The target is a STAS domain-containing protein from Betaproteobacteria. Its site is a largely helical face that combines hydrophobic and charged side chains, bordered by loops and strands.

Target sequence: MEINQDKWSFSGDYTFNEIPIHIEQLNQTSIDNPIILDFTKLKNIDTSLLSFIFEIKRKANLSNQSVKLSKIPKNLINLASLYGVEKYLK

The starting design is an 88-residue minibinder: MKKAVEVVAYIAEIFGEPELAEKARKVETLEELREVLDELKEIKDEAVEEIEEKMKSADERGYAVLKEVKYMLEDLYEKAEKAFRKAQ

In silico complex, binder last:
């Protein structure tokens, strides 16, 4: 994922194979301001992205920072609905 | 007290409770804010129970998602409690 100030951009595929690299990036990243997760350029996704998004939200909460989600693709919303967690994805 | 109200209202909105968030914004006393916080705890406890029930039959990846959401809701409620304690 590409971090440009407050904007975290998710481009391309975010599936089980890609997520471990992004988790390592998250572990090395401090959240010191409110952030926006931008999904405009997402392609293929799976459940691993969904859990990763909630990891980001939890890290931000520990640092007292808000997280906004922008341009959430329909298939990610459907996946969250399958697990009954869609209401927490906003 | 106004910082505590802002935190509680924000967390109520995250929980999908806009009417409770508005109730929090209109409180005038710490006792009224305590009442809002008690309602928020009931909502959190019910949501966590639903998540825990789903975790019993989830596959490995679904379990991971549900666990992250459970912890997020618990962390958010504790944040609201902490903000209230600081306002006392």
């Amino acid at each position: 994922m590409e971090i440009n100030q407050d904007k975290w951009s998710f481009s391309g595929d975010y599936t089980f194979n890609e997520i471990p690299i992004h988790i390592e990036q998250l572990n090395q990243t401090s959240i010191d301001n409110p952030i926006i997760l931008d999904f405009t350029k997402l392609k293929n996704i799976d459940t691993s992205l969904l859990s990763f998004i909630f990891e980001i939200k939890r890290k931000a909460n520990l640092s007292n920072q808000s997280v906004k989600l922008s341009k959430i693709p329909k298939n990610l919303i459907n996946l969250a609905s399958l697990y009954g967690v869609e209401k927490y994805l906003k | 007290m106004k910082k505590a109200v802002e935190v509680v209202a924000y967390i109520a909105e995250i929980f999908g409770e806009p009417e409770l968030a508005e109730k929090a914004r209109k409180v005038e006393t710490l006792e009224e804010l305590r009442e809002v916080l008690d309602e928020l705890k009931e909502i959190k406890d019910e949501a966590v129970e639903e998540i825990e029930e789903k975790m019993k039959s989830a596959d490995e990846r679904g379990y991971a998602v549900l666990k992250e959401v459970k912890y997020m809701l618990e962390d958010l409620y504790e944040k609201a409690e902490k903000a209230f304690r600081k306002a006392q």

Helix 4 of the binder lies across the site. Its Val65 and Val69 meet a hydrophobic patch around target Phe54, while its Glu68 and Asp75 pair with target Arg58. All structures and binding changes here are computed, not measured. Mutations refer to the binder, and each variant is built on and compared with the reference, the best design so far.

With Phe15Met/Lys79Arg, the modelled interface improves. On helix 4, Lys79 hydrogen-bonds only to target Asn64, whereas arginine's branched tip reaches Asn61 and the backbone of Asn64 and Gln65. Met15, on helix 1, remains peripheral, and binder Tyr10 gains contact with target Ser66. The richer hydrogen bonding is the likelier benefit, though neither mutation is tested alone. This variant becomes the reference.

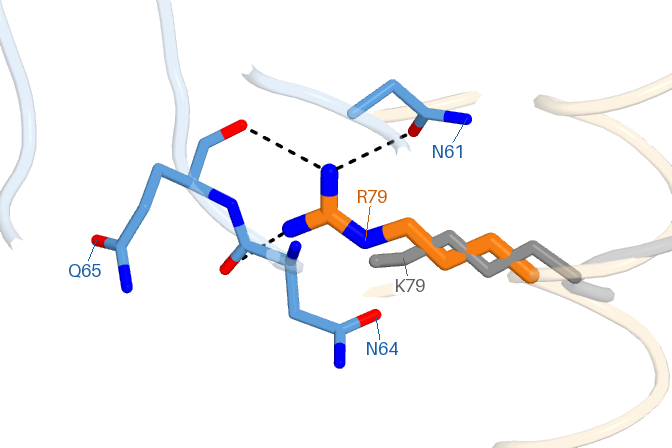
Lys79Arg beside target Asn61, Asn64 and Gln65, with the old side chain gray, the new one orange and target residues blue. Here and below, any dashes link polar atoms that lie close in one sampled model; the text counts only contacts that most of the models share.

Glu68Val/Asp75Trp is strongly disfavored by the calculation. Val68 touches target Phe54 and Glu55, and Trp75 rests on Asn61 and Leu62, but both salt bridges from helix 4 to Arg58 disappear. The added hydrophobic contact apparently cannot make up for leaving that arginine unpaired.

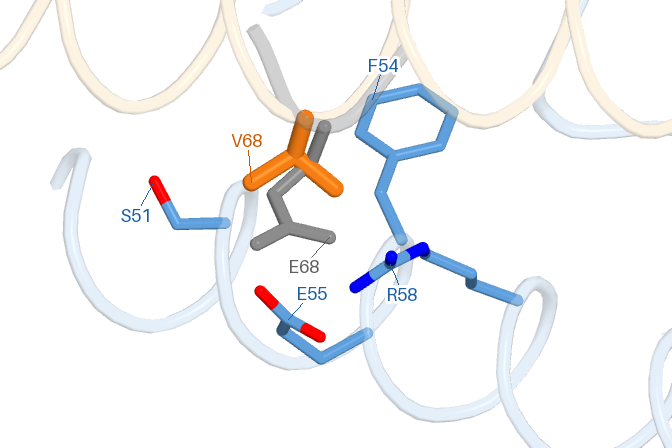
Glu68Val with target Ser51, Phe54, Glu55 and Arg58.

Predicted affinity decreases sharply with Gly62Ile/Leu76Thr, both on helix 4. Isoleucine presses against target Tyr83, which glycine only grazes, while threonine gives up most of leucine's contact with target Asn61. Crowding at one position or lost packing at the other could be responsible.

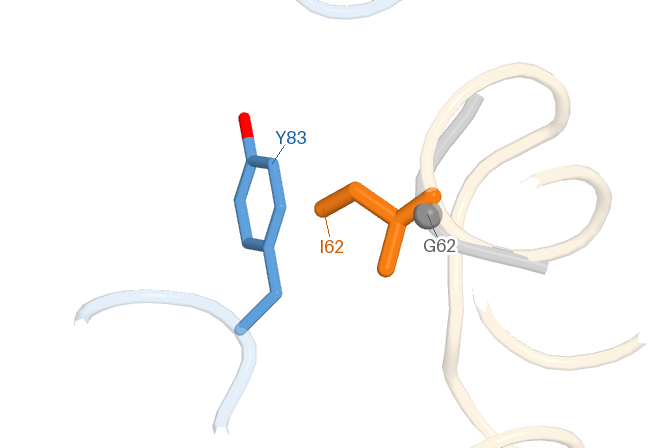
Gly62Ile next to target Tyr83.

Glu13Leu/Gly62Phe also makes the modelled interface deteriorate greatly. On helix 1, Leu13 loses a faint contact with target Lys90. Phe62 and binder Val65 now lie against target Tyr83, and binder Arg79 loses its bond to the Asn64 backbone. Two large losses involving bulk at position 62 suggest that the helix needs close clearance here.

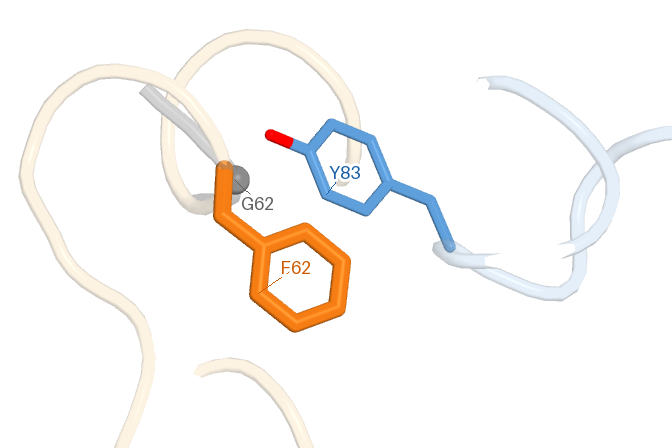
Gly62Phe next to target Tyr83.

The calculation disfavors Ile14Phe/Leu66Phe. Phe14, on helix 1, trades light contact with target Lys87 and Tyr88 for Lys57, and Phe66, on helix 4, sits more firmly on Tyr83 and Val85. Binder Lys54 gains a bond to the Tyr83 backbone, but Arg79 again loses one to Asn64. The rings may shift the binder's seating.

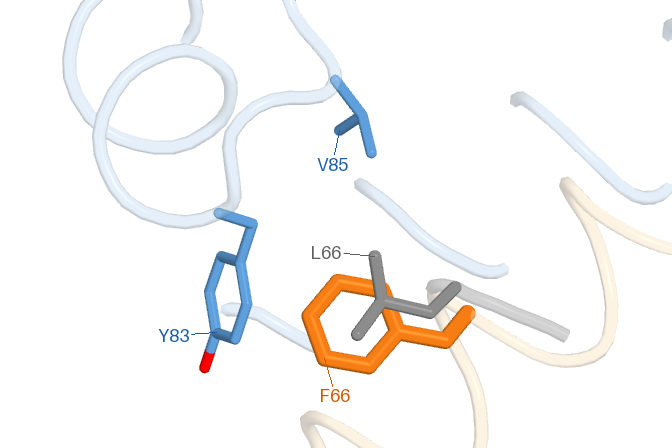
Leu66Phe against target Tyr83 and Val85.

For Arg61Gln/Arg79Asn, predicted affinity decreases. At one end of the helix 4 contact strip, Gln61 keeps target Thr47 but loses Phe16. At the other, Asn79 forms none of arginine's hydrogen bonds, and binder Asp75 loses its backbone bond to target Asn61. Both replacements probably lack the necessary reach.

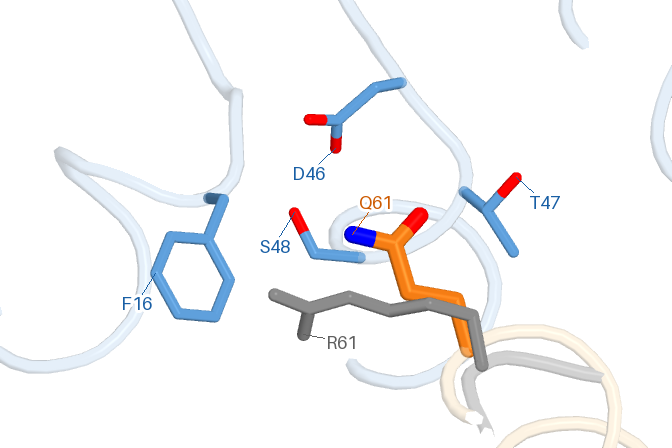
Arg61Gln with target Phe16, Asp46, Thr47 and Ser48.

Ile14Thr/Tyr71Leu/Met72Phe is favored by the calculation. Thr14 stays as peripheral as isoleucine, and on helix 4, Leu71 takes over tyrosine's place against target Arg58. Phe72 keeps methionine's contacts with target Phe54, Lys57 and Arg58 but drops Tyr88, while binder Val65 loses Phe54. These contacts do not explain the gain. All three mutations enter the reference.

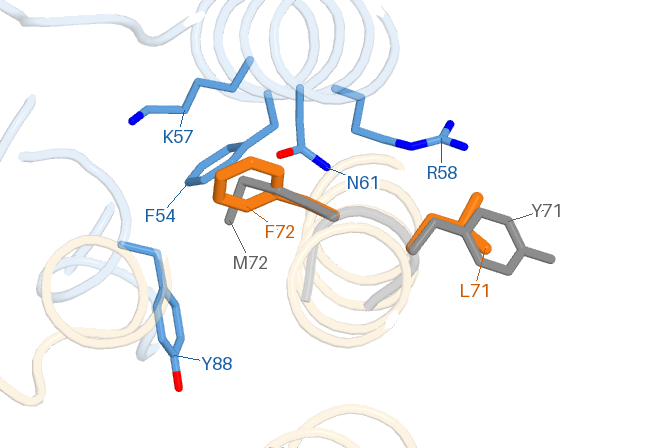
Met72Phe and Tyr71Leu with target Phe54, Lys57, Arg58, Asn61 and Tyr88.

Ala64His/Leu73Met, both on helix 4, leaves predicted affinity about the same. Histidine, like alanine, only brushes target Ser51, and methionine replaces leucine on Tyr88. Either flexible hydrophobic side chain seems to suit that ring. The reference is unchanged.

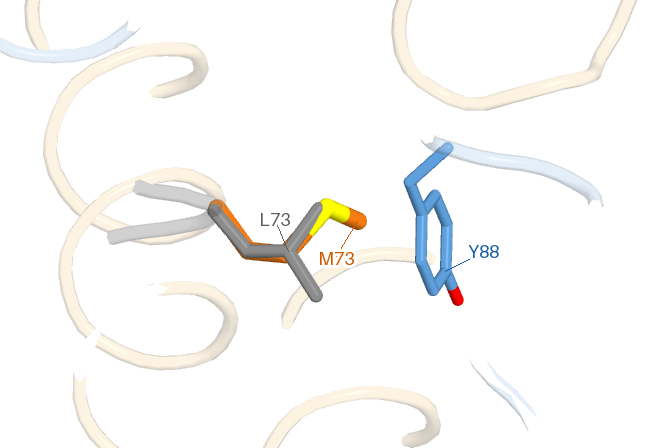
Leu73Met against target Tyr88.

The modelled interface improves with Phe72Asn/Asp75Glu. Asn72 retains target Arg58 but gives up Phe54 and Lys57, while Glu75 preserves the Arg58 salt bridge and the backbone bond to Asn61. Helix 1 gains hydrogen bonds from Tyr10 to the target's Val67 backbone and from Thr14 to Lys57. Removing the ring may let that helix settle closer, and the longer acid may meet Arg58 more comfortably. This variant is the new reference.

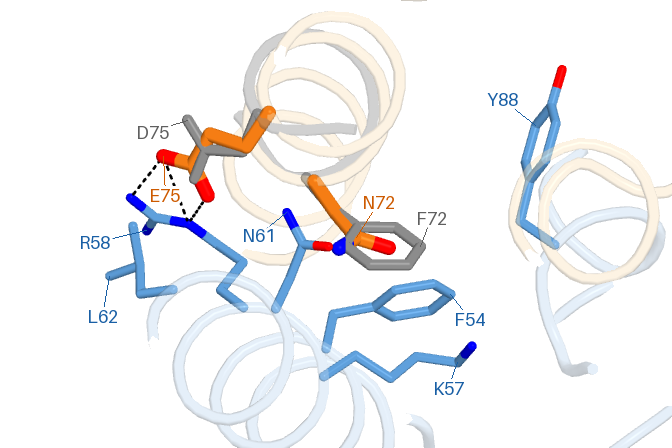
Phe72Asn and Asp75Glu with target Phe54, Lys57, Arg58, Asn61, Leu62 and Tyr88.

Leu71Phe/Glu75Asp lowers predicted affinity. Both positions keep their interactions with target Arg58, and binder Asn72 gains bonds to the target backbone, but binder Glu68 loses its salt bridge. The ring or the shorter acid may disturb the arrangement around Arg58.

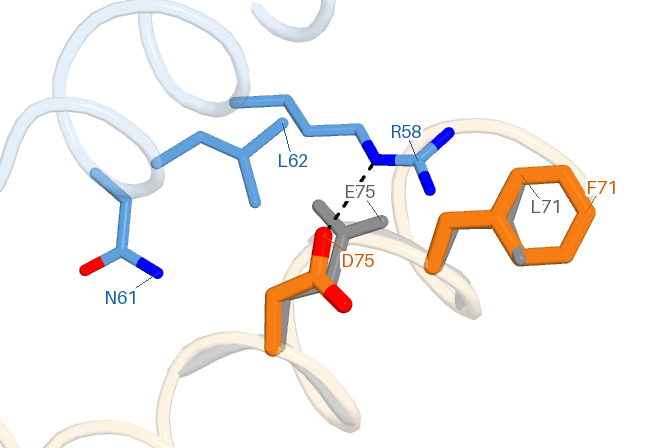
Glu75Asp and Leu71Phe near target Arg58, Asn61 and Leu62.

With Lys54Leu/Glu68His, the modelled interface deteriorates. Leu54, on helix 3, stays near target Tyr83 but loses lysine's light contact with Gly84. His68 still touches target Glu55, removing a like-charge pairing but also the Arg58 salt bridge. Either mutation could carry the cost.

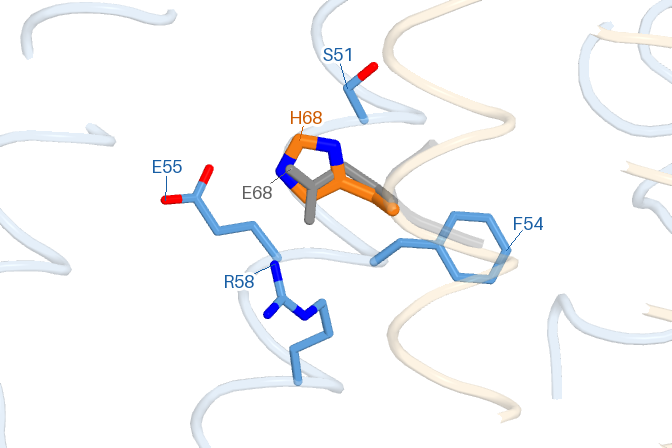
Glu68His with target Ser51, Phe54, Glu55 and Arg58.

Ala64Leu/Glu68Gln makes little difference to the calculation and is not kept. Leu64 remains at the margin by target Ser51. Gln68 replaces the Arg58 salt bridge with a hydrogen bond and no longer puts a negative charge beside Glu55, so lost attraction and relieved repulsion may cancel.

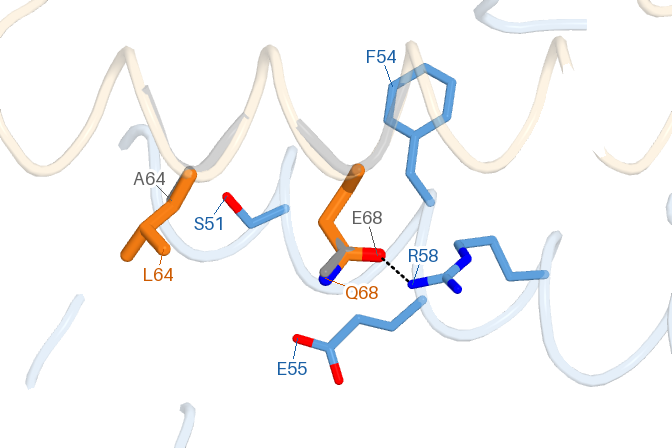
Glu68Gln and Ala64Leu with target Ser51, Phe54, Glu55 and Arg58.

Predicted affinity decreases steeply for Leu71Val/Glu75Phe. Val71 still touches target Arg58, and Phe75 covers Arg58 and Leu62 but cannot form a salt bridge. Binder Asn72 gains contacts, while the hydrogen bonds from Thr14 to target Lys57 and from Val65 to Ser51 vanish. As with tryptophan, an aromatic seems a poor substitute for the acid at 75.

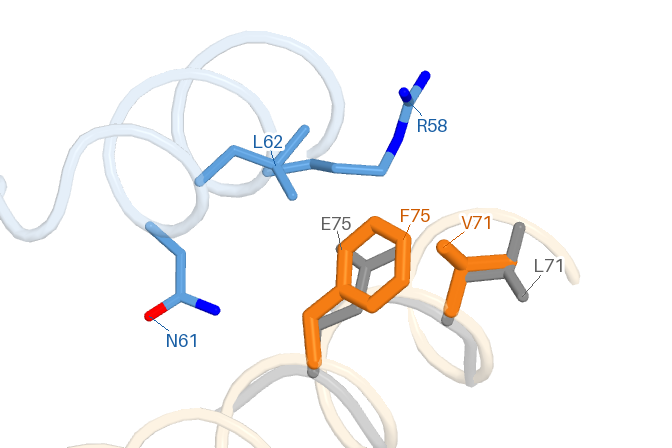
Glu75Phe and Leu71Val near target Arg58, Asn61 and Leu62.

Glu17Ser/Lys54Gln is disfavored by the calculation. Glu17, in a binder loop, forms a salt bridge with target Lys87, whereas serine makes no lasting contact. Gln54, like leucine earlier, loses target Gly84, and the bond from binder Thr14 to Lys57 also goes. The missing charge pair is a plausible cause, although both Lys54 replacements accompany losses.

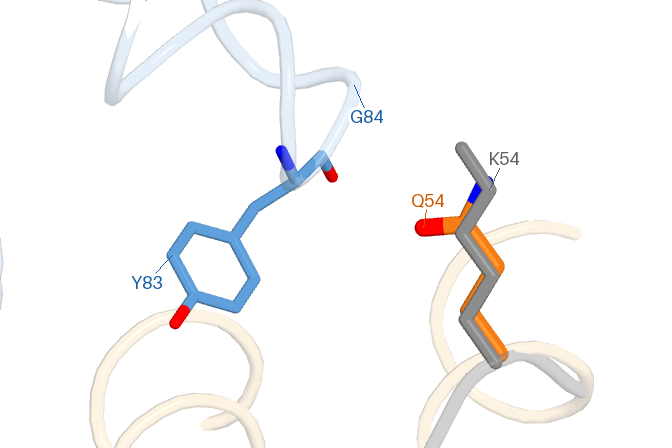
Lys54Gln near target Tyr83 and Gly84.

The modelled interface is essentially unchanged by Ala64Leu/Glu68Ala, so the reference stays. Leu64 again only skims target Ser51, and Ala68 gives up the Arg58 salt bridge and most contact with Glu55. Glu68 therefore appears to add little overall, which shifts suspicion for the earlier valine and histidine results toward their partner mutations or the fit of those particular side chains.

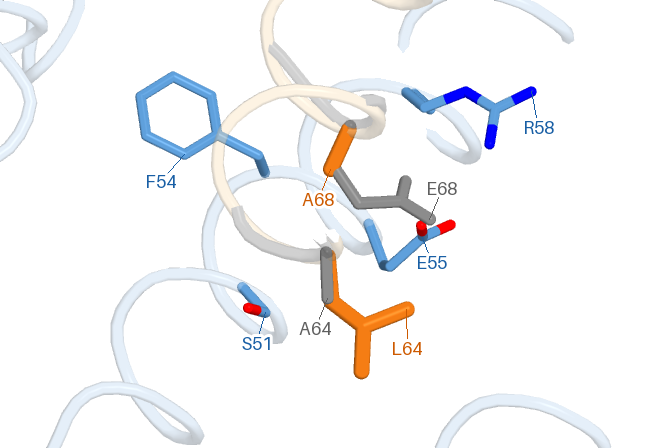
Glu68Ala and Ala64Leu with target Ser51, Phe54, Glu55 and Arg58.

Glu17Gly/Glu75Ala causes a large decrease in predicted affinity. The salt bridges to target Lys87 and Arg58 both disappear, along with the contacts of binder Thr14 with Lys57 and Asn72 with Arg58. Ala75 keeps the backbone bond to Asn61, which seems insufficient without the charges.

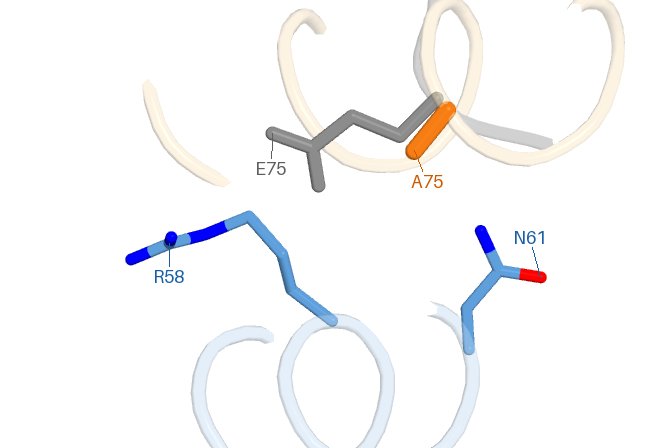
Glu75Ala beside target Arg58 and Asn61.

Under Leu66Arg/Glu75Asn/Arg79His, the modelled interface deteriorates severely. Arg66 turns a light contact with target Tyr83 into packing and a hydrogen bond to its backbone. His79 bonds to target Asn61 and Asn64 but loses arginine's bonds to the loop backbone. Neutral Asn75 loses the Arg58 salt bridge, and binder Thr14 lets go of Lys57. Every variant without an acid at 75 fares far worse, though each carries other mutations too.

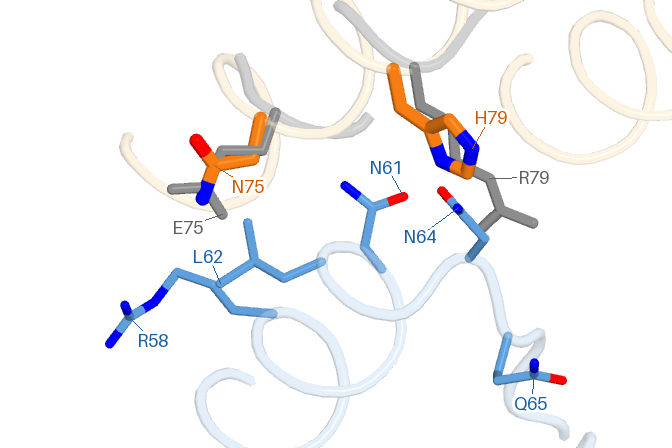
Arg79His and Glu75Asn with target Arg58, Asn61, Leu62, Asn64 and Gln65.

The best design overall is the reference established by Phe72Asn/Asp75Glu. Relative to the start it carries Ile14Thr/Phe15Met/Tyr71Leu/Met72Asn/Asp75Glu/Lys79Arg, and its confidently predicted interface is strongly favored over the original.

Final sequence: MKKAVEVVAYIAETMGEPELAEKARKVETLEELREVLDELKEIKDEAVEEIEEKMKSADERGYAVLKEVKLNLEELYERAEKAFRKAQ

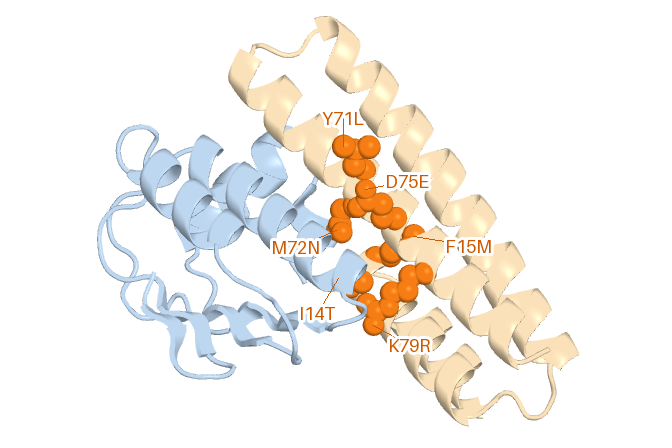
The final complex, with the target pale blue, the binder pale orange and side chains that differ from the start as orange spheres.

For this target, the predictions favor a helix with a hydrophobic center and long, charged side chains toward its ends. Binder Val65, Val69 and Leu73 cover the patch formed by target Leu50, Phe54, Val85 and Tyr88, with methionine tolerated at 73. The clearest preference is for an acid at binder position 75, glutamate in the best design, facing target Arg58 with Leu71 and Asn72 alongside. Binder Arg79 supplies hydrogen bonds to target Asn61 and the Asn64–Gln65 backbone, with Leu76 packing nearby, while binder Arg61 meets target Phe16, Asp46 and Thr47. Outside helix 4, the favored design uses Glu17 to pair with target Lys87, and Tyr10 and Thr14 to hydrogen-bond to Val67 and Lys57.

Binder position 64 is permissive, and 68 accepts glutamine or alanine alongside Leu64. The calculation disfavors variants that neutralize 75, shorten Arg79, replace Glu17 or Lys54, or add bulk at 62 or 66 against target Tyr83. Since mutations always come in combination, these preferences are inferences, firmest where different replacements agree.